# Mutating a minibinder against a MoaD/ThiS family protein

The target is a MoaD/ThiS family protein from the Terrabacteria group.

Target sequence: MQVRVRLVAGLSQLAGRPRLELRLEDGATVDDLLRQLGDAHPTLKPGLPSALPVVAGSHARRDQPLHDGDEVSLLSPVAGGAGPTEGGHEWR

Starting binder, the first reference: SPNDSVEELAERVRRLLIELFGPDNLKGAEELFEEIVEHVKKNPGKEKETFRGYIASVEELVADKQ

Co-folded model of the target and the binder:
């Protein structure tokens, strides 16, 4: 089955793009998704332990099964970090 | 704001989650809030920074709903 992953804020920067697609075994859970995501995209591994899943506008449990065509949004506290501090400063 | 307390940042996250999930899913918002708090506790000394990161994430999802 195919699942779309939406990467928010710092996770998007770590992956270099805001969205990914993964092919999972039928009956795969959110936890399976997170494990496969880290294996397929090692740059995300530092941010995945703190990532929290949202599916269909609700909190998703790690043992929750996914379905073909689902979109999983990952909330993360990972700062984009690359910009060394001037975030929020007025540039003009 | 840089002057916000940890408690003020936590309350901001809670309010954003309620906005994200809507009034008919307060349970889902509370459950996710509790997980955010658990992750904040795993980063002692970085509580404000961690809450601010989650705030930014939830704000992005709220903006997408609109």
């Amino acid at each position: 089955m195919q699942v779309r992953v939406r990467l928010v804020a710092g996770l998007s920067q770590l992956a270099g793009r805001p969205r990914l697609e993964l092919r999972l075994e039928d009956g795969a859970t959110v936890d399976d998704l997170l494990r496969q995501l880290g294996d397929a995209h090692p740059t995300l591994k530092p941010g995945l332990p703190s990532a929290l899943p949202v599916v269909a506008g609700s909190h998703a449990r790690r043992d929750q099964p996914l379905h073909d065509g689902d979109e999983v949004s990952l909330l993360s506290p990972v700062a984009g970090g690359a910009g060394p501090t001037e975030g929020g400063h007025e540039w003009r | 704001s840089p002057n916000d307390s940890v408690e003020e940042l936590a309350e901001r996250v809670r309010r954003l989650l309620i906005e994200l999930f809507g009034p008919d899913n307060l349970k889902g918002a509370e459950e996710l809030f509790e997980e955010i708090v658990e992750h904040v506790k795993k980063n002692p000394g970085k509580e404000k920074e961690t809450f601010r990161g989650y705030i930014a994430s939830v704000e992005e999802l709220v903006a997408d709903k609109q």

All structures and binding changes here are computational predictions, not lab measurements.

## 1. S57L and D64R

In binder helix 3, S57 rests on target L75 and hydrogen-bonds to the target's S76 backbone, while D64 forms a salt bridge with target R6. Honestly, the double mutant looks like a big step backward in predicted binding. It cannot be placed reliably on the target. Losing serine's hydrogen bond or putting a positive charge beside R6 could each be responsible.

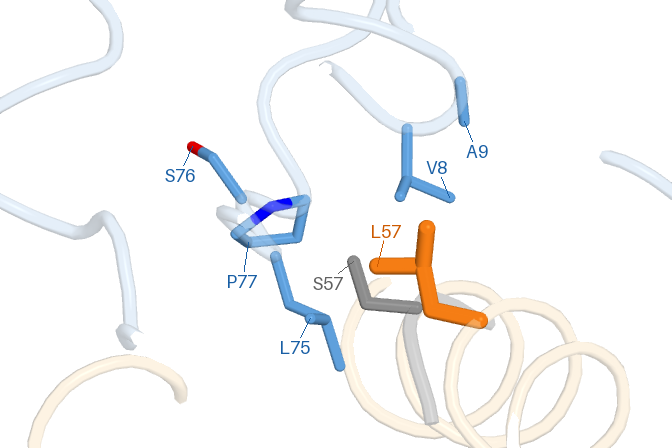
S57L beside target L75 and S76, with the old side chain gray, the new one orange and target residues blue. Only one of the repeated predictions is pictured each time, with dashes for its possible hydrogen bonds; the description keeps to bonds found in a majority of the models.

## 2. R12K and G28S

Binder R12, in helix 1, makes no lasting target contact, and G28, in helix 2, just grazes target H59. I'd call this pair a predicted winner, and it becomes the reference. K12 stays off the interface, but S28 nestles against target S58 and H59 and hydrogen-bonds to the H59 backbone. Binder E31 also gains packing and a hydrogen bond with H59, while binder H39 leaves target L52. The small added hydroxyl plausibly anchors this target loop, though G28S isn't tested alone.

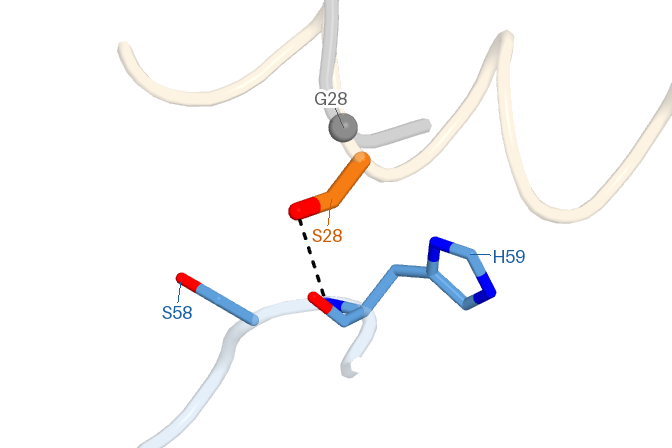
G28S beside target S58 and H59.

## 3. L17A and K46R

Neither L17, in binder helix 1, nor K46, in a binder loop, consistently touches the target. Predicted affinity goes up, so both mutations join the reference. The new residues don't reach the target either, but binder F21 regains contact with target H59, and binder T50 with target P77. The helices may settle differently; no direct contact explains the gain.

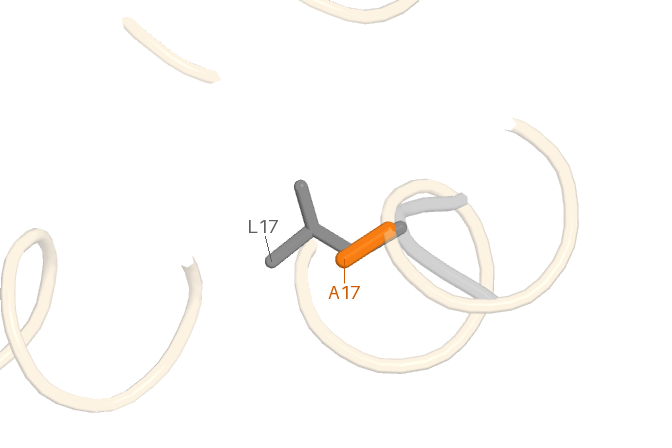
L17A, with no target residue near enough to draw.

## 4. E31T and Y54V

Binder E31, in helix 2, touches and hydrogen-bonds to target H59. Y54, in helix 3, lies against target L52, S76 and P77 and hydrogen-bonds to the target's S50 backbone. Of the reference and this design, the better predicted binder is the reference, by far. No dependable bound arrangement emerges. Valine lacks tyrosine's reach and hydroxyl, and threonine may fall short of H59, so either could be costly.

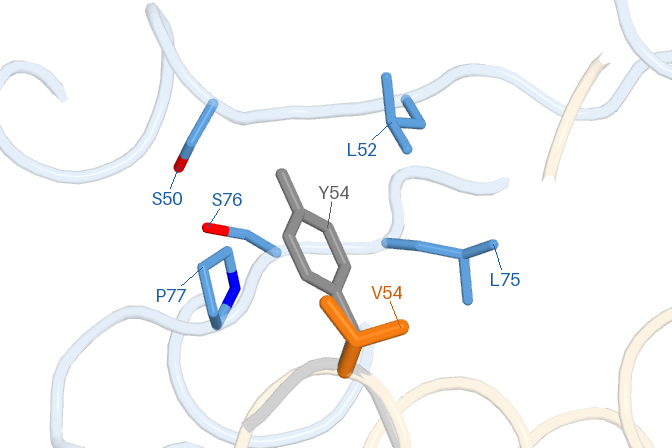
Y54V overlaid on the reference pose, near target S50, L52, S76 and P77.

## 5. E31Q and V58F

Binder E31 hydrogen-bonds to target H59, and V58, in helix 3, sits against target L75. The binder bearing these mutations is predicted to engage the target much less tightly than the reference. Q31 only brushes H59. F58 still meets L75, but binder S28, L32 and T50 lose their packing against target H59, L75 and P77, respectively. Perhaps histidine prefers the carboxylate, or the larger ring crowds its neighbors.

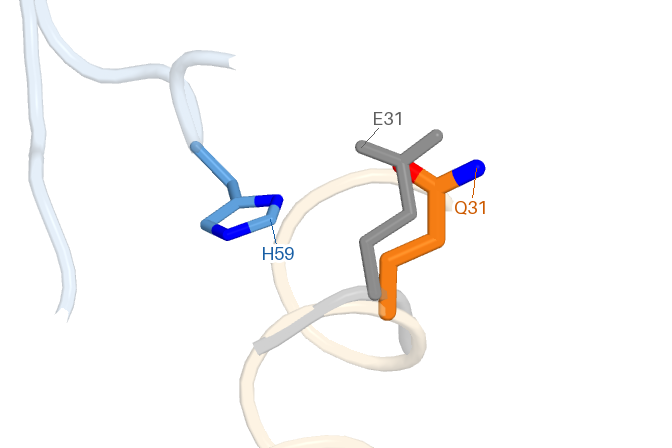
E31Q beside target H59.

## 6. L32Y and Y54M

L32, in binder helix 2, contacts target L52, H59 and L75, while Y54 spans target S50, L52, S76 and P77. With these mutations, the modelled association seems to deteriorate sharply. The binder's placement is too uncertain to read contacts from. My guess is that tyrosine overfills leucine's largely nonpolar spot, that methionine cannot replace the ring and hydroxyl at 54, or both.

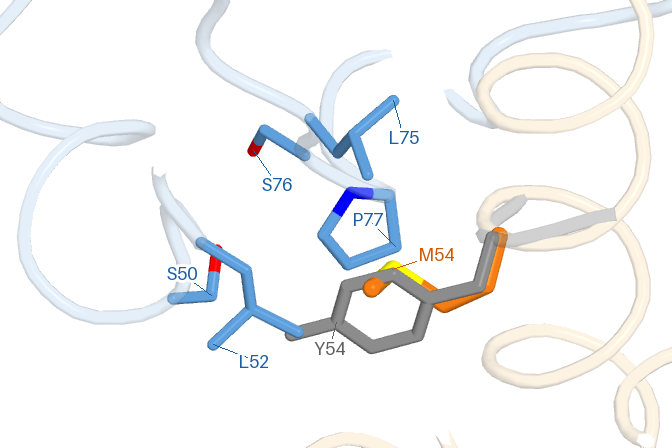
Y54M overlaid on the reference pose, near target S50, L52, S76 and P77.

## 7. S28W and D64Q

Binder S28 fits against target S58 and H59, bonding to the latter's backbone, and D64 pairs with target R6. Honestly, this mutant looks like a major setback in the prediction. W28 touches target G57 and S58 without that bond. Binder N25 loses its hydrogen bonds to both residues, and binder T50 leaves target P77. Q64 still touches R6, trading the salt bridge for a hydrogen bond. I suspect tryptophan pries the target loop away, though D64Q may contribute.

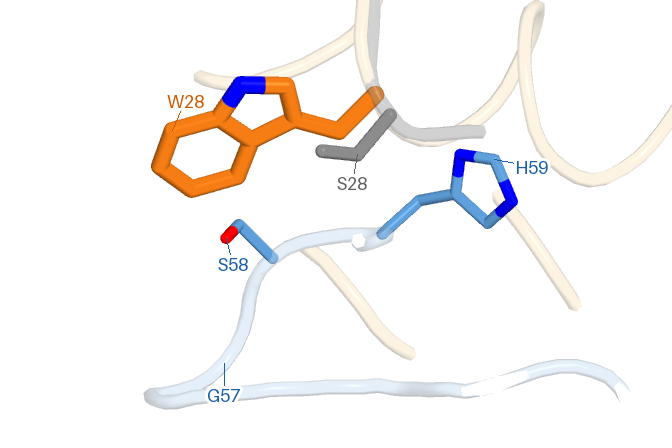
S28W beside target G57, S58 and H59.

## 8. E35Q and E60Y

E35, in binder helix 2, leans on target L52 and hydrogen-bonds to target H59. E60, in helix 3, leans on target V8 and hydrogen-bonds to the target's A9 backbone. I'd call this pair a loser for predicted binding, so the reference stays. Both new side chains keep the packing but drop the hydrogen bond, suggesting that glutamate's polar tip matters at one or both sites.

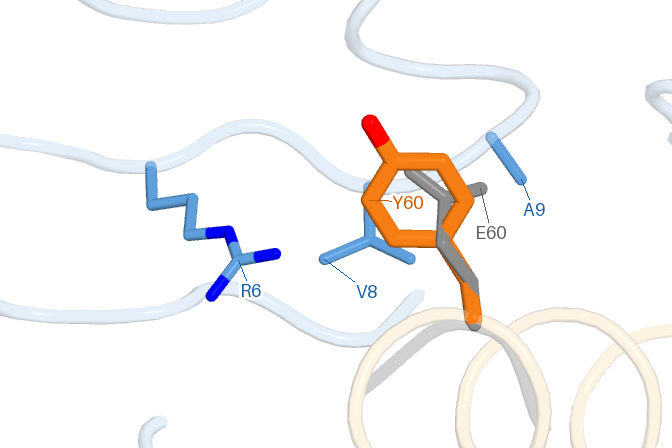
E60Y beside target R6, V8 and A9.

## 9. S28I and E35Y

Binder S28 and E35 both hydrogen-bond to target H59, and they touch target S58 and L52, respectively. Predicted affinity drops far below the reference's. There is no trustworthy complex to inspect. Isoleucine's side chain cannot make serine's hydrogen bond, and both replacements add bulk that may fit poorly around H59.

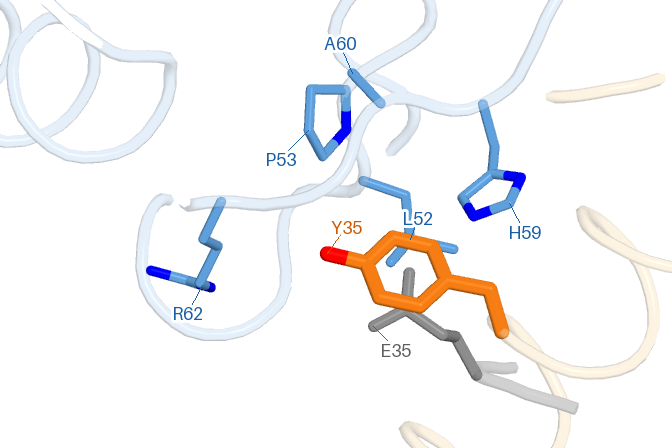
E35Y near target L52, P53 and H59.

## 10. S57D and E60S

Binder S57 and E60 hydrogen-bond to the target backbone at S76 and A9, while resting on target L75 and V8. Of the two, the reference and this design, the reference is expected to bind far better. D57 keeps serine's contacts and adds V8, but S60 loses the A9 bond and merely skims target R6 and V8. Binder L32 leaves L75, while binder H39 gains target L52. Serine is probably too short at 60, and a charge at 57 may sit badly among nonpolar neighbors.

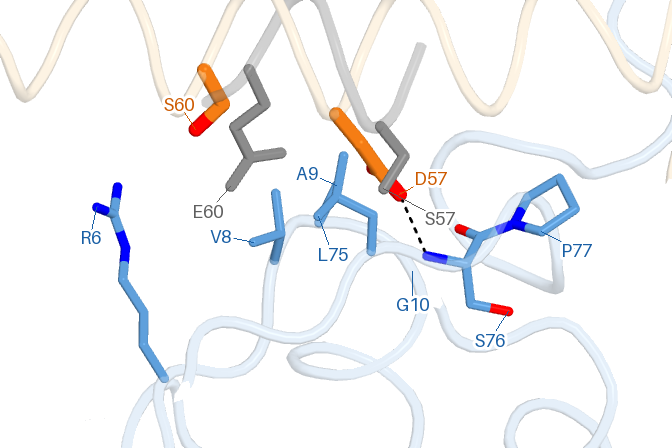
S57D and E60S near target V8, A9, L75 and S76.

## 11. S28L

Binder S28 touches target S58 and H59, with its hydrogen bond going to the H59 backbone. The binder bearing S28L is predicted to hold the target much less tightly than the reference does. Leucine touches both residues but loses the bond. Binder N25 also loses its bonds to target G57 and S58, and binder F21 leaves G57, although binder H39 gains target L52. This single mutation isolates position 28: a larger, nonpolar side chain apparently disrupts the surrounding polar network.

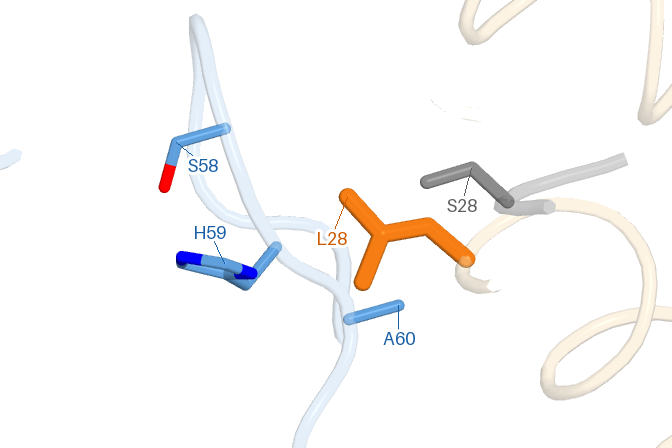
S28L beside target S58, H59 and A60.

## 12. E38K and T50V

E38, in binder helix 2, has no persistent target partner, and T50, in helix 3, sits on target P77. With this pair, the predicted association seems to improve, making it the new reference. K38 stays clear, while V50 touches target P77 and W91. Binder L32 loses its contact with target H59, and binder E35 its hydrogen bond there. Swapping a hydroxyl for a methyl should suit the proline and tryptophan rings, but the charge reversal at 38 could also help.

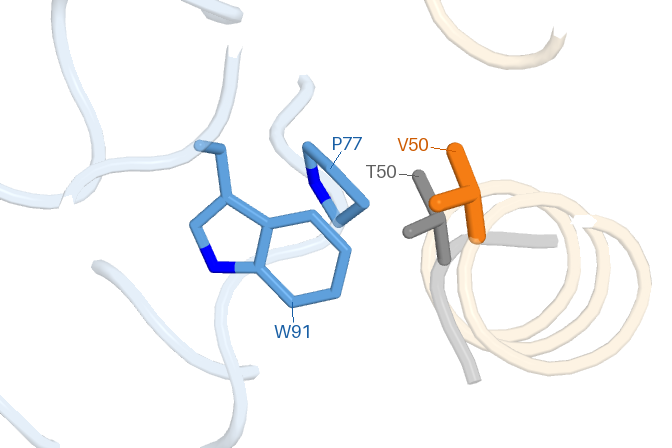
T50V beside target P77 and W91.

## 13. Y54M and S57M

Binder Y54 and S57 hydrogen-bond to the target backbone at S50 and S76, and together cover target L52 and L75 through P77. Honestly, this mutant looks like a long step backward in modelled binding. Both bonds vanish and the binder shifts. M54 retains only P77, while M57 spreads over target V8, A9, L75 and S76. New contacts form with target R6 and P77, but binder N25, L32 and I36 lose target G57, L75 and L52, respectively. The original backbone bonds may help keep the binder aligned.

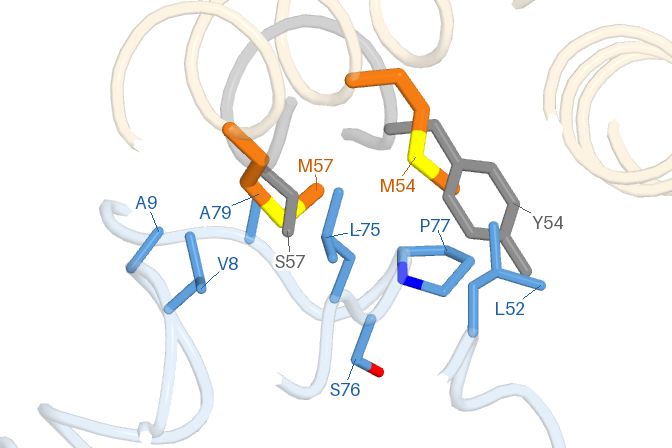
S57M and Y54M near target V8, L52, L75, S76 and P77.

## 14. V62I

V62, in binder helix 3, has no regular contact with the target. I'd call V62I neutral for predicted binding, and it isn't kept. Isoleucine finds no partner either, which probably explains why the extra carbon matters little.

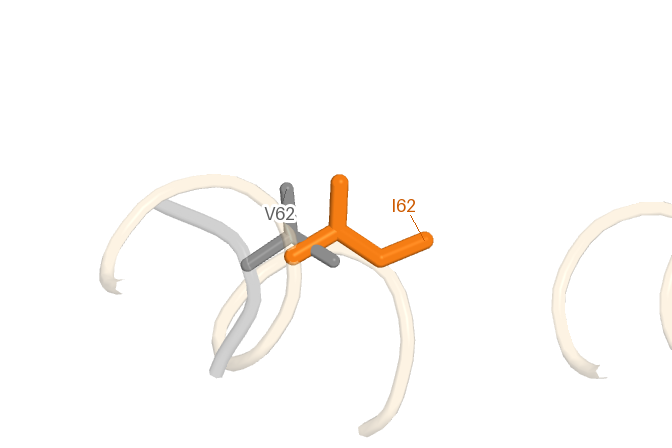
V62I, with no target residue within drawing range.

## 15. S28T and L61T

Binder S28 holds target S58 and H59, while L61, in helix 3, covers target S73 and L75. Computed affinity falls steeply from the reference. T28 hardly reaches its partners, and T61 keeps only L75. Binder N25 again loses both hydrogen bonds, and binder F21 leaves H59. Even threonine's added methyl may be too much at 28, though reduced hydrophobic coverage at 61 could also explain the loss.

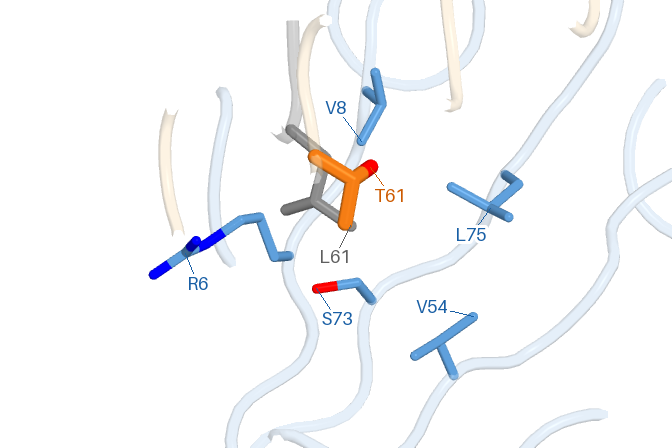
L61T near target V8, S73 and L75.

## 16. D4E and D64E

D4, in a binder loop, makes no sustained target contact, and D64 only grazes target R6 in the current reference. Of the reference and this design, neither is the better predicted binder, so the reference stands. E4 stays off the interface, while E64 lies against R6 and forms a salt bridge. That visible gain brings no clear benefit, perhaps because an ion pair near the binder's end competes with water.

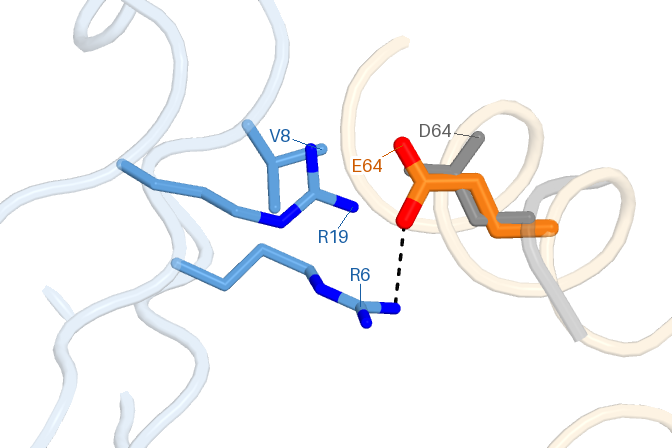
D64E near target R6, V8 and R19.

## 17. H39T

H39, in binder helix 2, touches target S50 and hydrogen-bonds to the backbone of the target's terminal R92. The binder bearing H39T is predicted to engage the target more tightly than the reference, so the mutation is kept. T39 loses that bond and only brushes S50, while binder V58 regains target L75. A smaller residue may let the central surfaces sit closer, but the local contacts alone don't explain the improvement.

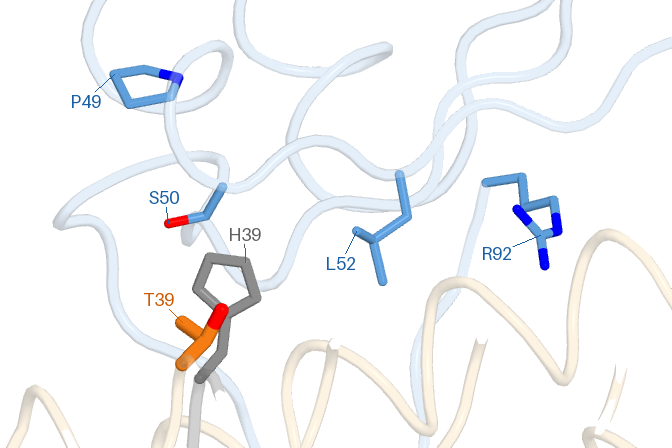
H39T near target S50, L52 and R92.

## What this target wants from a binder

The best design carries R12K, L17A, G28S, E38K, H39T, K46R and T50V, and is predicted to bind far better than the start.

Final sequence: SPNDSVEELAEKVRRLAIELFGPDNLKSAEELFEEIVKTVKKNPGREKEVFRGYIASVEELVADKQ

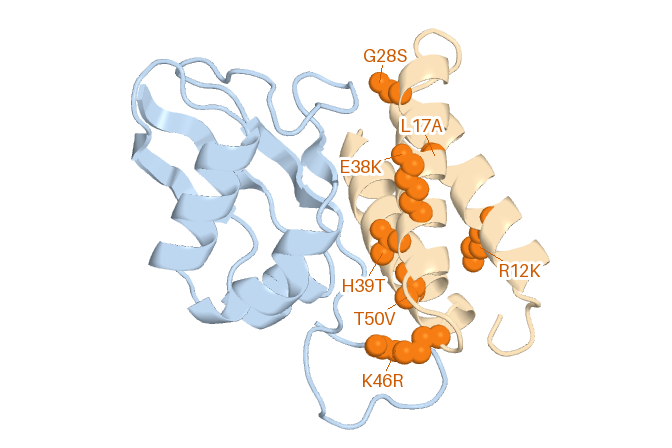
The final complex, with the target pale blue, the binder pale orange and side chains that differ from the start as orange spheres.

The predictions favor a hydrophobic center: binder L32, I36, V58 and L61 over target L52 and L75, with V50 and Y54 against target P77. Around it, they favor side chains that hydrogen-bond to the target backbone: tyrosine at binder 54 to target S50, serine at 57 to S76, and glutamate at 60 to A9. Support for these preferences comes from contacts and paired mutations, so individual contributions remain uncertain.

The clearest preference is serine at binder 28, which joins binder F21, N25 and E31 in holding the target's G57–H59 loop. Threonine is favored over histidine at binder 39, and either aspartate or glutamate appears acceptable at 64, opposite target R6.

The predictions argue against anything larger than serine at binder 28 or 57, against removing the tyrosine at 54, and, more tentatively, against replacing E31 or E60. Extra contacts alone are a poor guide, since designs that add some while disturbing this arrangement are predicted to bind worse.